A tryptophan on a β-strand was the most distinctive residue of this site, its broad indole ring lying between a group of neighbouring strands and a helix. The target was a YolD-like family protein from Hymenobacteraceae, possibly a single domain of it, and the binder was a nanobody (VHH) of 118 residues. Nothing was measured at the bench: every structure and outcome here came from computational prediction.

Target sequence: METSHLHPHLVDKEDIPQLKFAHEDVLTDKIEKVKRLHDLKWAAHLGNEYHGKVNILFQTETGDVKRVETTIWAYDQDFVTLKSGTVMPVRCIISIEHI

Starting nanobody: QVQLQESGGGLVQAGGSLRLSCAASGYTVSDWGNGWYRQAPGKEREFVAAIFRSGSTNYADSVKGRFTISRDNAKNTVYLQMNSLKPEDTAVYYCAAFGVDYTARLYWGQGTQVTVSS

In silico complex, binder last:
Amino acid sequence: METSHLHPHLVDKEDIPQLKFAHEDVLTDKIEKVKRLHDLKWAAHLGNEYHGKVNILFQTETGDVKRVETTIWAYDQDFVTLKSGTVMPVRCIISIEHI
Amino acid sequence: QVQLQESGGGLVQAGGSLRLSCAASGYTVSDWGNGWYRQAPGKEREFVAAIFRSGSTNYADSVKGRFTISRDNAKNTVYLQMNSLKPEDTAVYYCAAFGVDYTARLYWGQGTQVTVSS
Repeated sequence: METSHLHPHLVDKEDIPQLKFAHEDVLTDKIEKVKRLHDLKWAAHLGNEYHGKVNILFQTETGDVKRVETTIWAYDQDFVTLKSGTVMPVRCIISIEHI
Repeated sequence: QVQLQESGGGLVQAGGSLRLSCAASGYTVSDWGNGWYRQAPGKEREFVAAIFRSGSTNYADSVKGRFTISRDNAKNTVYLQMNSLKPEDTAVYYCAAFGVDYTARLYWGQGTQVTVSS
């Protein structure tokens, strides 16, 4: 497994439906999980109200770390939806970053 | 309180058709975005189709040309017309609403089973 600490591979948002995601939550720390949910709320508000994009850093089933630039539309504890309708599981998300 | 109730699932032969319905309450379907998702045993929940406030639609590549999402504002109901069904379409189908209120929350129905036999 290799993580690119400087430049995780950018994935086109149209390719997200073809990916397989980490099966276990990529975060183990409770504080990090709470921060992730808080960041998802902020990002969904940004996307829904202002059409703003974010960088989502996430881990695939094979352990690869990638990023996608997209608008988050809505979220709950288990899922986040992108503006296209595409769904990602929250467990695969490492961080959400401003653009 | 937002509630979504799916119906119309069942057993169908490959090549057949079904229409799923999602009766919505607690919001107006034309004011929010709505979608259909599905989940087969042992697999991730995946996107099928969405209809947005504008009326624009989006489909997963695997269902384009076979499935059509629509809504009936008078009945506050979202539909998924599924034609040319394949065994690979077998799954529990979930209706979803994309709240545009201050919460930006995702809402789910309880799901309806679609089984496509060969």

Residues are numbered sequentially along each chain, without an antibody numbering scheme. At the start, the binder's CDR3 lay along the target's strand, with Ala104 and Leu106 making backbone hydrogen bonds to target Tyr75, and Phe98 resting on target Trp73 and Thr81. The framework took part too: binder Tyr37 and Phe47 met the target around Gly85, binder Arg45 and Trp108 lay against target Phe79, and binder Glu44 formed a salt bridge with target Arg91.

Each design carried edits to the binder and was compared with the parent sequence, meaning the highest-ranked sequence up to that point.

## Design 1: positions 104 and 106

With Ala104→Pro and Leu106→Gln in CDR3, the design ranked far lower, and the parent sequence stayed. Ala104 had touched the target's Ala44, while Leu106 had nestled among its Ala74, Tyr75, Asp76, Phe79 and Thr81. The variant could not be placed reliably, so its contacts were unknown. A polar amide may have been a poor substitute for leucine in that partly nonpolar hollow, and proline restricts the backbone, but this design could not separate the two effects.

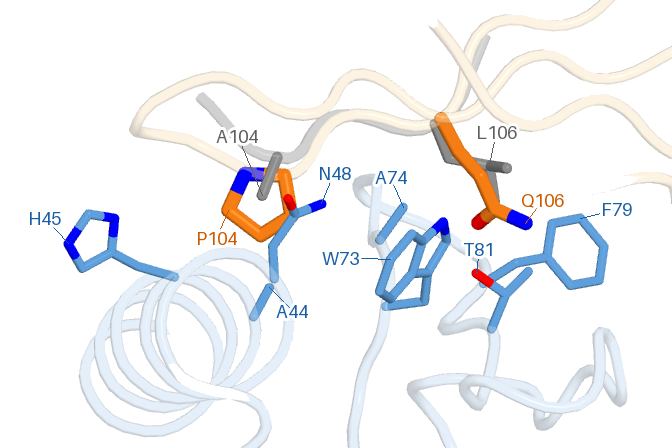
Ala104→Pro and Leu106→Gln laid onto the earlier pose near target Ala44, Phe79 and Thr81, with old side chains gray, new ones orange and target residues blue. Dashes in these pictures mark polar contacts in a single prediction; the text counts only contacts that most of the models share.

## Design 2: positions 33 and 104

Gly33→Asn in CDR1 and Ala104→Tyr in CDR3 gave a design that ranked higher and became the parent sequence. Tyr104 kept the backbone bond to target Tyr75 and reached much further along the target's helix, lying against Ala44, His45 and Asn48 and hydrogen bonding to His45 and Glu49. A ring tipped with a hydroxyl suits such a surface, since it can both cover it and pair with its polar groups. Asn33 only grazed target Trp73, which glycine had not steadily touched, and binder Arg105 eased away from target Tyr75. Tyrosine looked the likelier contributor, although it was not tested alone.

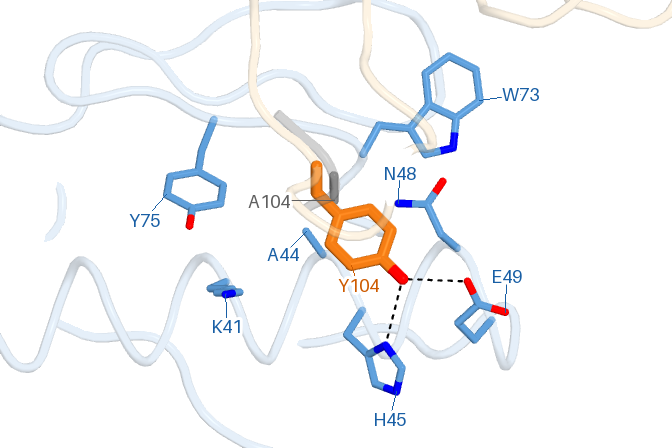
Ala104→Tyr with target Ala44, His45, Asn48, Glu49 and Tyr75.

## Design 3: positions 52 and 100

The pair Phe52→Glu in CDR2 and Val100→Ser in CDR3 ranked higher, and both edits were carried forward. Glu52 lay against target Trp73 as phenylalanine had, and position 100 had no lasting contact before or after. New contacts arose elsewhere: binder Tyr37 with target Thr81, binder Phe47 with target Ser84, and binder Ala50 with target Trp73. The nanobody may have settled more closely, but the edited residues' own contacts did not explain the gain.

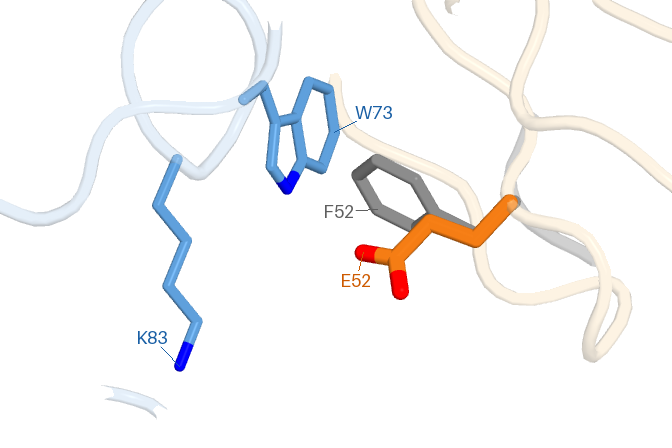
Phe52→Glu beside target Trp73 and Lys83.

## Design 4: positions 98 and 104

Combining Phe98→Tyr with Tyr104→Lys in CDR3 lowered the rank, so neither was kept. Tyr98 covered the same target residues as phenylalanine, Trp73, Ala74 and Thr81. Lys104 still ran along the helix but lacked the hydrogen bonds to target His45 and Glu49. Binder Tyr37, Tyr102 and Leu106 also lost their packing on target Thr81, Glu49 and Phe79, respectively. The missing hydrogen bonds offered a plausible reason, though the added hydroxyl at 98 could have mattered too.

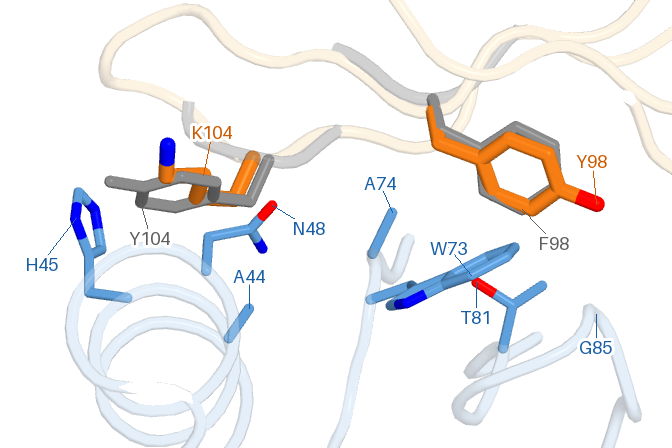
Phe98→Tyr and Tyr104→Lys with target Ala44, His45, Asn48, Trp73 and Thr81.

## Design 5: positions 105 and 106

Arg105→Val and Leu106→His, neighbours in CDR3, ranked far lower than the parent sequence and were dropped. No dependable binding arrangement was predicted. Arg105 had only brushed the target's Ala74 and Tyr75, whereas Leu106 had filled the hollow beside its Phe79 and Thr81. Suspicion therefore fell mainly on histidine, a flat, polar ring replacing a branched hydrocarbon.

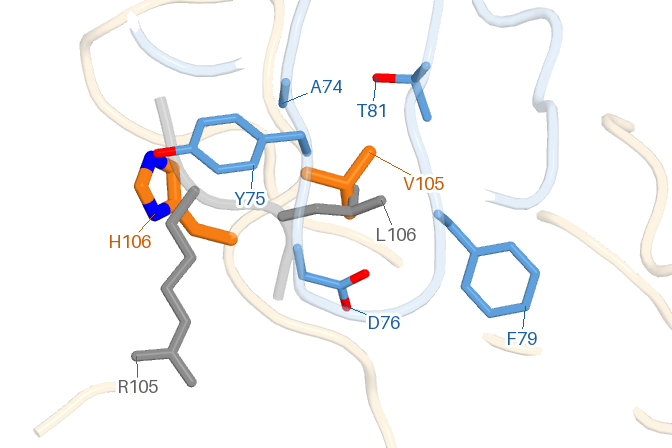
Arg105→Val and Leu106→His laid onto the earlier pose beside target Ala74, Tyr75, Asp76, Phe79 and Thr81.

## Design 6: positions 52 and 106

When Glu52→Ser accompanied Leu106→Trp, the design ranked far lower, leaving the parent sequence unchanged. Again the model found no convincing pose. Glu52 had rested on target Trp73, and Leu106 on the target's strands. Tryptophan is largely nonpolar but much bulkier than leucine, so the hollow probably selected for size and shape as well. Glutamine, histidine and tryptophan at 106 had all coincided with the same collapse, each alongside a different edit.

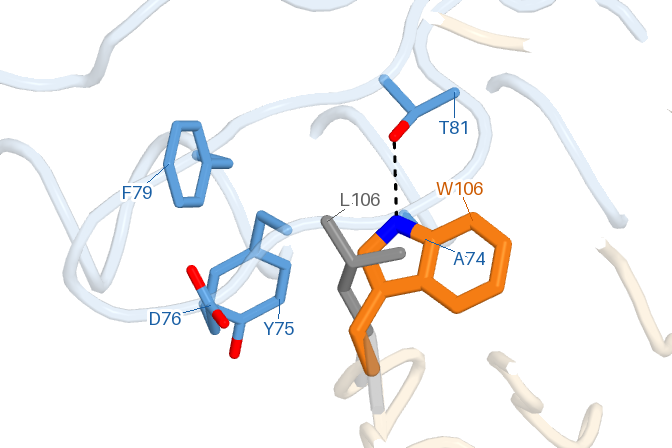
Leu106→Trp with target Ala74, Tyr75, Asp76, Phe79 and Thr81.

## Design 7: positions 33 and 103

Asn33→Lys in CDR1 with Thr103→Asn in CDR3 ranked higher, making this the new parent sequence. Where asparagine had grazed target Trp73, Lys33 packed against it and hydrogen bonded to target Asn48. Lysine can do both because its hydrocarbon stem ends in an amino group. Asn103 exchanged threonine's faint touch on target Tyr75 for a hydrogen bond to target Lys41.

The helix contacts shifted as well. Binder Tyr104 gained packing on target Glu49 but lost its bond to target His45, and binder Tyr102 stopped packing on both. Either new hydrogen bond might have outweighed those losses.

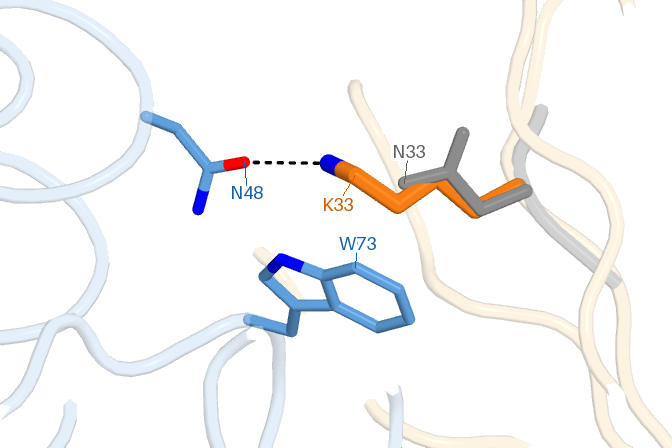
Asn33→Lys with target Asn48 and Trp73.

## Design 8: positions 33 and 105

The edits Lys33→Asn and Arg105→Ser ranked lower and were not retained. Asn33 lay on target Trp73 but made no bond to target Asn48, while Ser105, like arginine, merely skimmed the target's strand. Binder Tyr104 regained its bond to target His45, but binder Tyr37 and Glu44 lost contact with target Thr81 and Phe21, respectively. The shorter reach at 33 seemed the more likely cost.

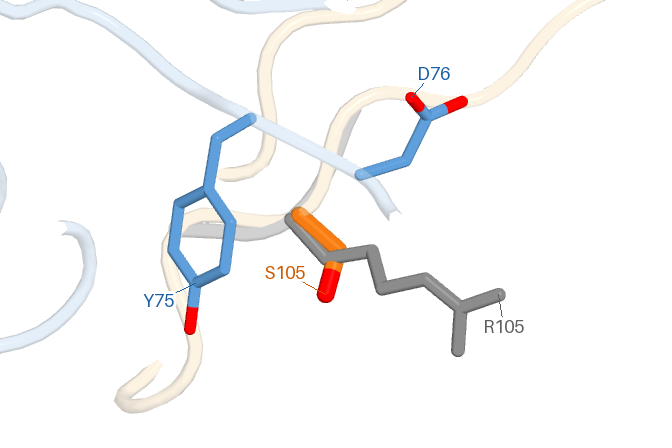
Arg105→Ser beside target Tyr75 and Asp76.

## Design 9: positions 98 and 105

Phe98→Ile together with Arg105→Ser ranked about level with the parent sequence, which remained in place. Ile98 held on to target Trp73 but gave up target Ala74 and Thr81, and position 105 stayed marginal. Binder Phe47 picked up target Thr86, while binder Tyr104 lost its packing on target Glu49. An aromatic ring at 98 was apparently dispensable here, perhaps because isoleucine still offered the indole a nonpolar surface.

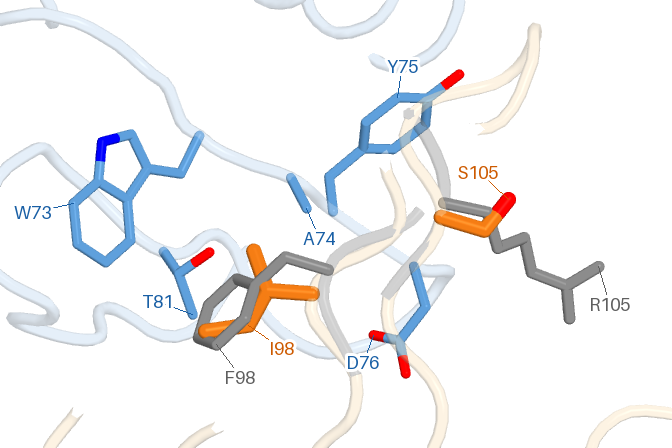
Phe98→Ile and Arg105→Ser with target Trp73, Ala74, Tyr75, Asp76 and Thr81.

## Design 10: positions 99 and 105

Pairing Gly99→Glu with Arg105→Ser in CDR3 brought a lower rank, and the pair was discarded. Position 99 had no steady target contact in either form, and Ser105 stayed at the margin. Packing was lost between binder Glu52 and target Trp73, binder Asn58 and target Ser84, and binder Tyr104 and target Glu49. Direct contacts gave no explanation; glycine may have allowed a loop shape that glutamate disfavored.

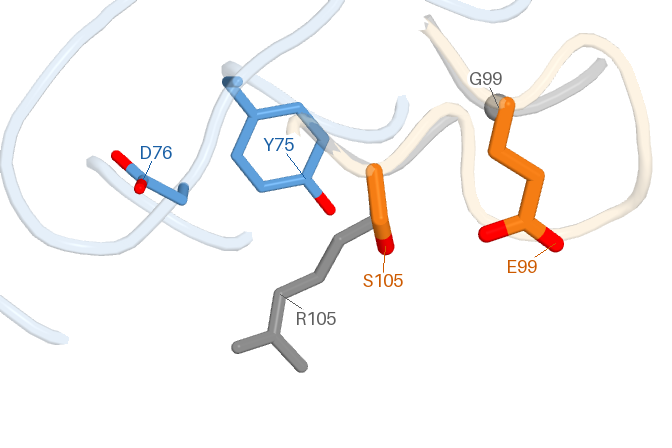
Gly99→Glu and Arg105→Ser with target Tyr75 and Asp76.

## Design 11: positions 33 and 104

With Lys33→Asn and Tyr104→Pro, the design ranked lower and the parent sequence stood. Asn33 lost the bond to target Asn48 and scarcely met target Trp73. Pro104 kept target Ala44 and His45 but fell short of Asn48 and Glu49, and binder Asn103 lost its bond to target Lys41. The grip on the helix had thus thinned at several points.

The backbone bond to target Tyr75 survived, presumably through proline's carbonyl, since proline has no amide hydrogen. That the pose tolerated Pro104 here pointed toward Gln106 as the main trouble in design 1.

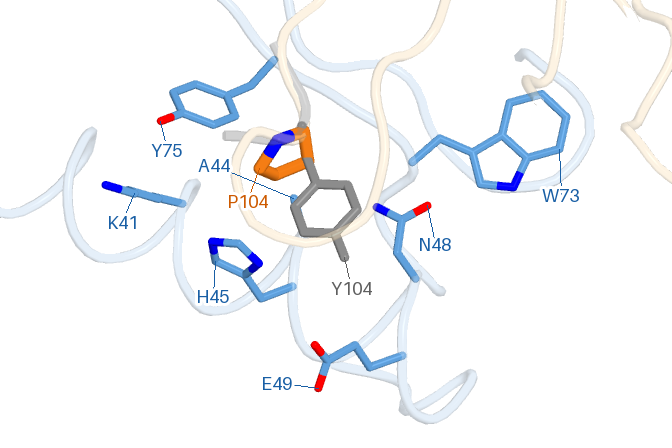
Tyr104→Pro with target Ala44, His45, Asn48, Glu49 and Tyr75.

## Design 12: positions 33 and 102

Lys33→Ser and Tyr102→Leu ranked lower, so both were set aside. Ser33 touched target Trp73 without bonding to target Asn48. Leu102, in CDR3, lost the backbone hydrogen bond to target His45 and only brushed target Lys41. Although binder Tyr104 bonded to target His45 again, binder Phe47 and Asn58 slipped off target Ser84, and binder Ala50 off target Trp73. Each edit had removed a link to the helix, so either could have been responsible.

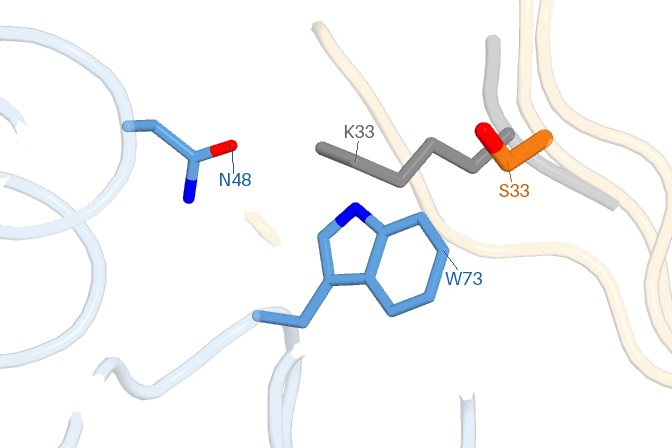
Lys33→Ser with target Asn48 and Trp73.

## Design 13: positions 50 and 105

Ala50→Val in CDR2, with Arg105→Ser, left the rank essentially unchanged and did not displace the parent sequence. Valine lay on target Trp73 as alanine had, suggesting room for a somewhat larger nonpolar group, and Ser105 remained peripheral. Binder Asn58 traded packing on target Ser84 for a bond to its backbone, and binder Tyr104 lost its packing on target Glu49. A second level result containing Ser105 suggested that the drops in designs 8 and 10 came mostly from the accompanying edits.

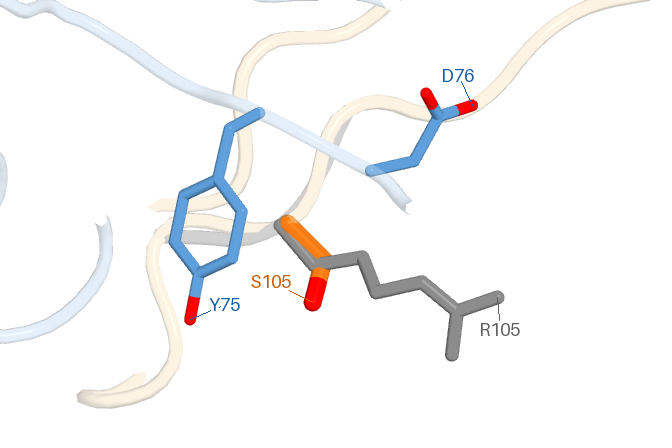
Arg105→Ser near target Tyr75 and Asp76.

## Design 14: positions 102 and 104

The CDR3 edits Tyr102→Asp and Tyr104→Arg ranked far lower and were rejected. Asp102 preserved the backbone bond to target His45. Arg104 lay on the target's Ala44, His45 and Asn48 but lost both the packing and the hydrogen bond with Glu49. As with lysine earlier, a positive charge did not secure a pairing with that glutamate. Binder Lys33 also lost its bond to target Asn48, and binder Tyr37 and Phe47 their packing on target Thr81 and Ser84. Replacing both rings with charged groups may have unsettled the wider interface.

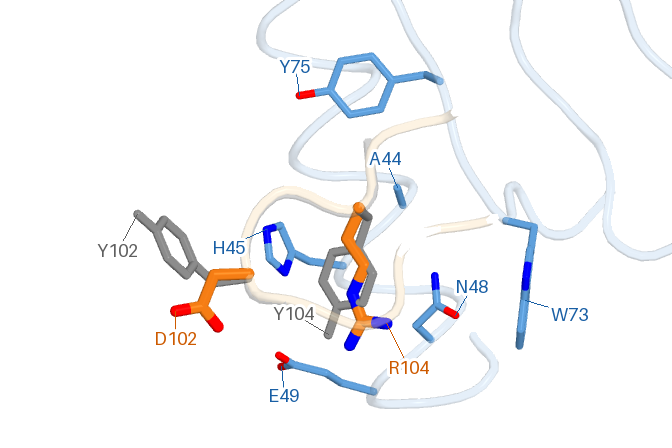
Tyr102→Asp and Tyr104→Arg with target Ala44, His45, Asn48 and Glu49.

## Design 15: positions 98 and 102

A lower rank followed Phe98→His and Tyr102→Asn, and the parent sequence was retained. His98 kept phenylalanine's contacts and added a hydrogen bond to target Thr81, while Asn102 had no steady contact with the target. Binder Lys33 lost its bond to target Asn48, and binder Tyr37 and Phe47 their packing on target Gly85 and Ser84. A polar group at 98 must shed water to enter the interface, which may have offset the new bond, though the change at 102 could equally have caused the drop.

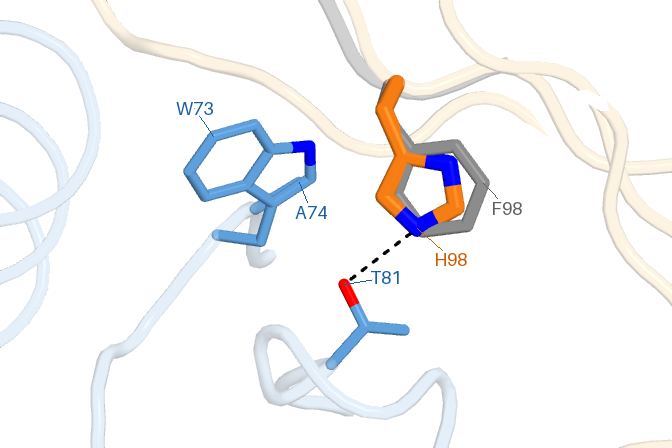
Phe98→His with target Trp73, Ala74 and Thr81.

## Design 16: positions 33 and 98

Lys33→Val with Phe98→Ile ranked lower, and neither edit was adopted. Val33 packed on target Trp73 but had no polar tip for target Asn48; Ile98 kept target Trp73 and Thr81 but lost Ala74. Binder Asn58 gained a bond to the backbone of target Ser84, while binder Phe47, Ala50 and Asn103 lost their links to target Ser84, Trp73 and Lys41, respectively. Since Ile98 had been tolerated in design 9, losing lysine was the likelier cause.

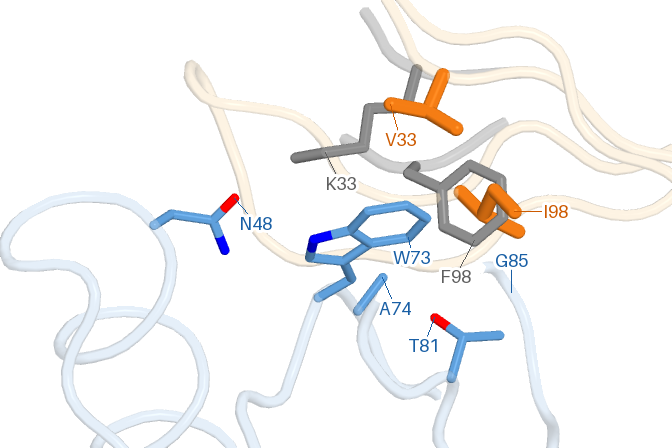
Lys33→Val and Phe98→Ile with target Asn48, Trp73, Ala74 and Thr81.

## The final sequence and what the target favored

Design 7 was the best overall, ranking far higher than the start, with a confidently predicted interface. Relative to the start, it carried Gly33→Lys, Phe52→Glu, Val100→Ser, Thr103→Asn and Ala104→Tyr.

Final nanobody: QVQLQESGGGLVQAGGSLRLSCAASGYTVSDWKNGWYRQAPGKEREFVAAIERSGSTNYADSVKGRFTISRDNAKNTVYLQMNSLKPEDTAVYYCAAFGSDYNYRLYWGQGTQVTVSS

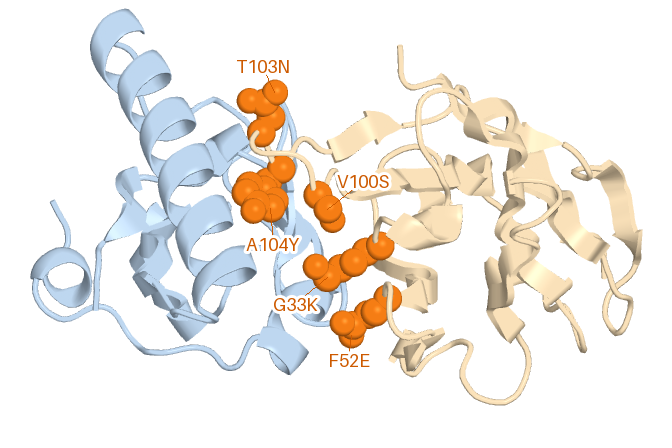
The whole final complex, with the target pale blue, the binder pale orange and side chains that differ from the start as orange spheres.

Because the edits came in pairs, preferences at single positions remained inferences. The predictions favored a CDR3 whose backbone bonded to target Tyr75 at binder positions 104 and 106, with leucine at 106 filling the hollow by target Phe79 and Thr81. Along the target's helix, they favored side chains with reach and a polar tip: binder Tyr104 for Glu49, Lys33 for Asn48 and Asn103 for Lys41, with Tyr102 kept beside His45.

Target Trp73 was covered by binder Lys33, Ala50, Glu52 and Phe98. A nonpolar residue looked preferable at 98, where isoleucine was tolerated, as were valine at 50 and serine at 105. The framework completed the modelled interface, with binder Tyr37 and Phe47 around target Gly85, Arg45 and Trp108 on target Phe79, and Glu44 paired with target Arg91.

The predictions weighed most heavily against polar or bulky replacements for binder Leu106. They also discouraged shorter side chains at 33, positive charge or proline at 104, polar rings at 98, and giving up Tyr102 or Gly99.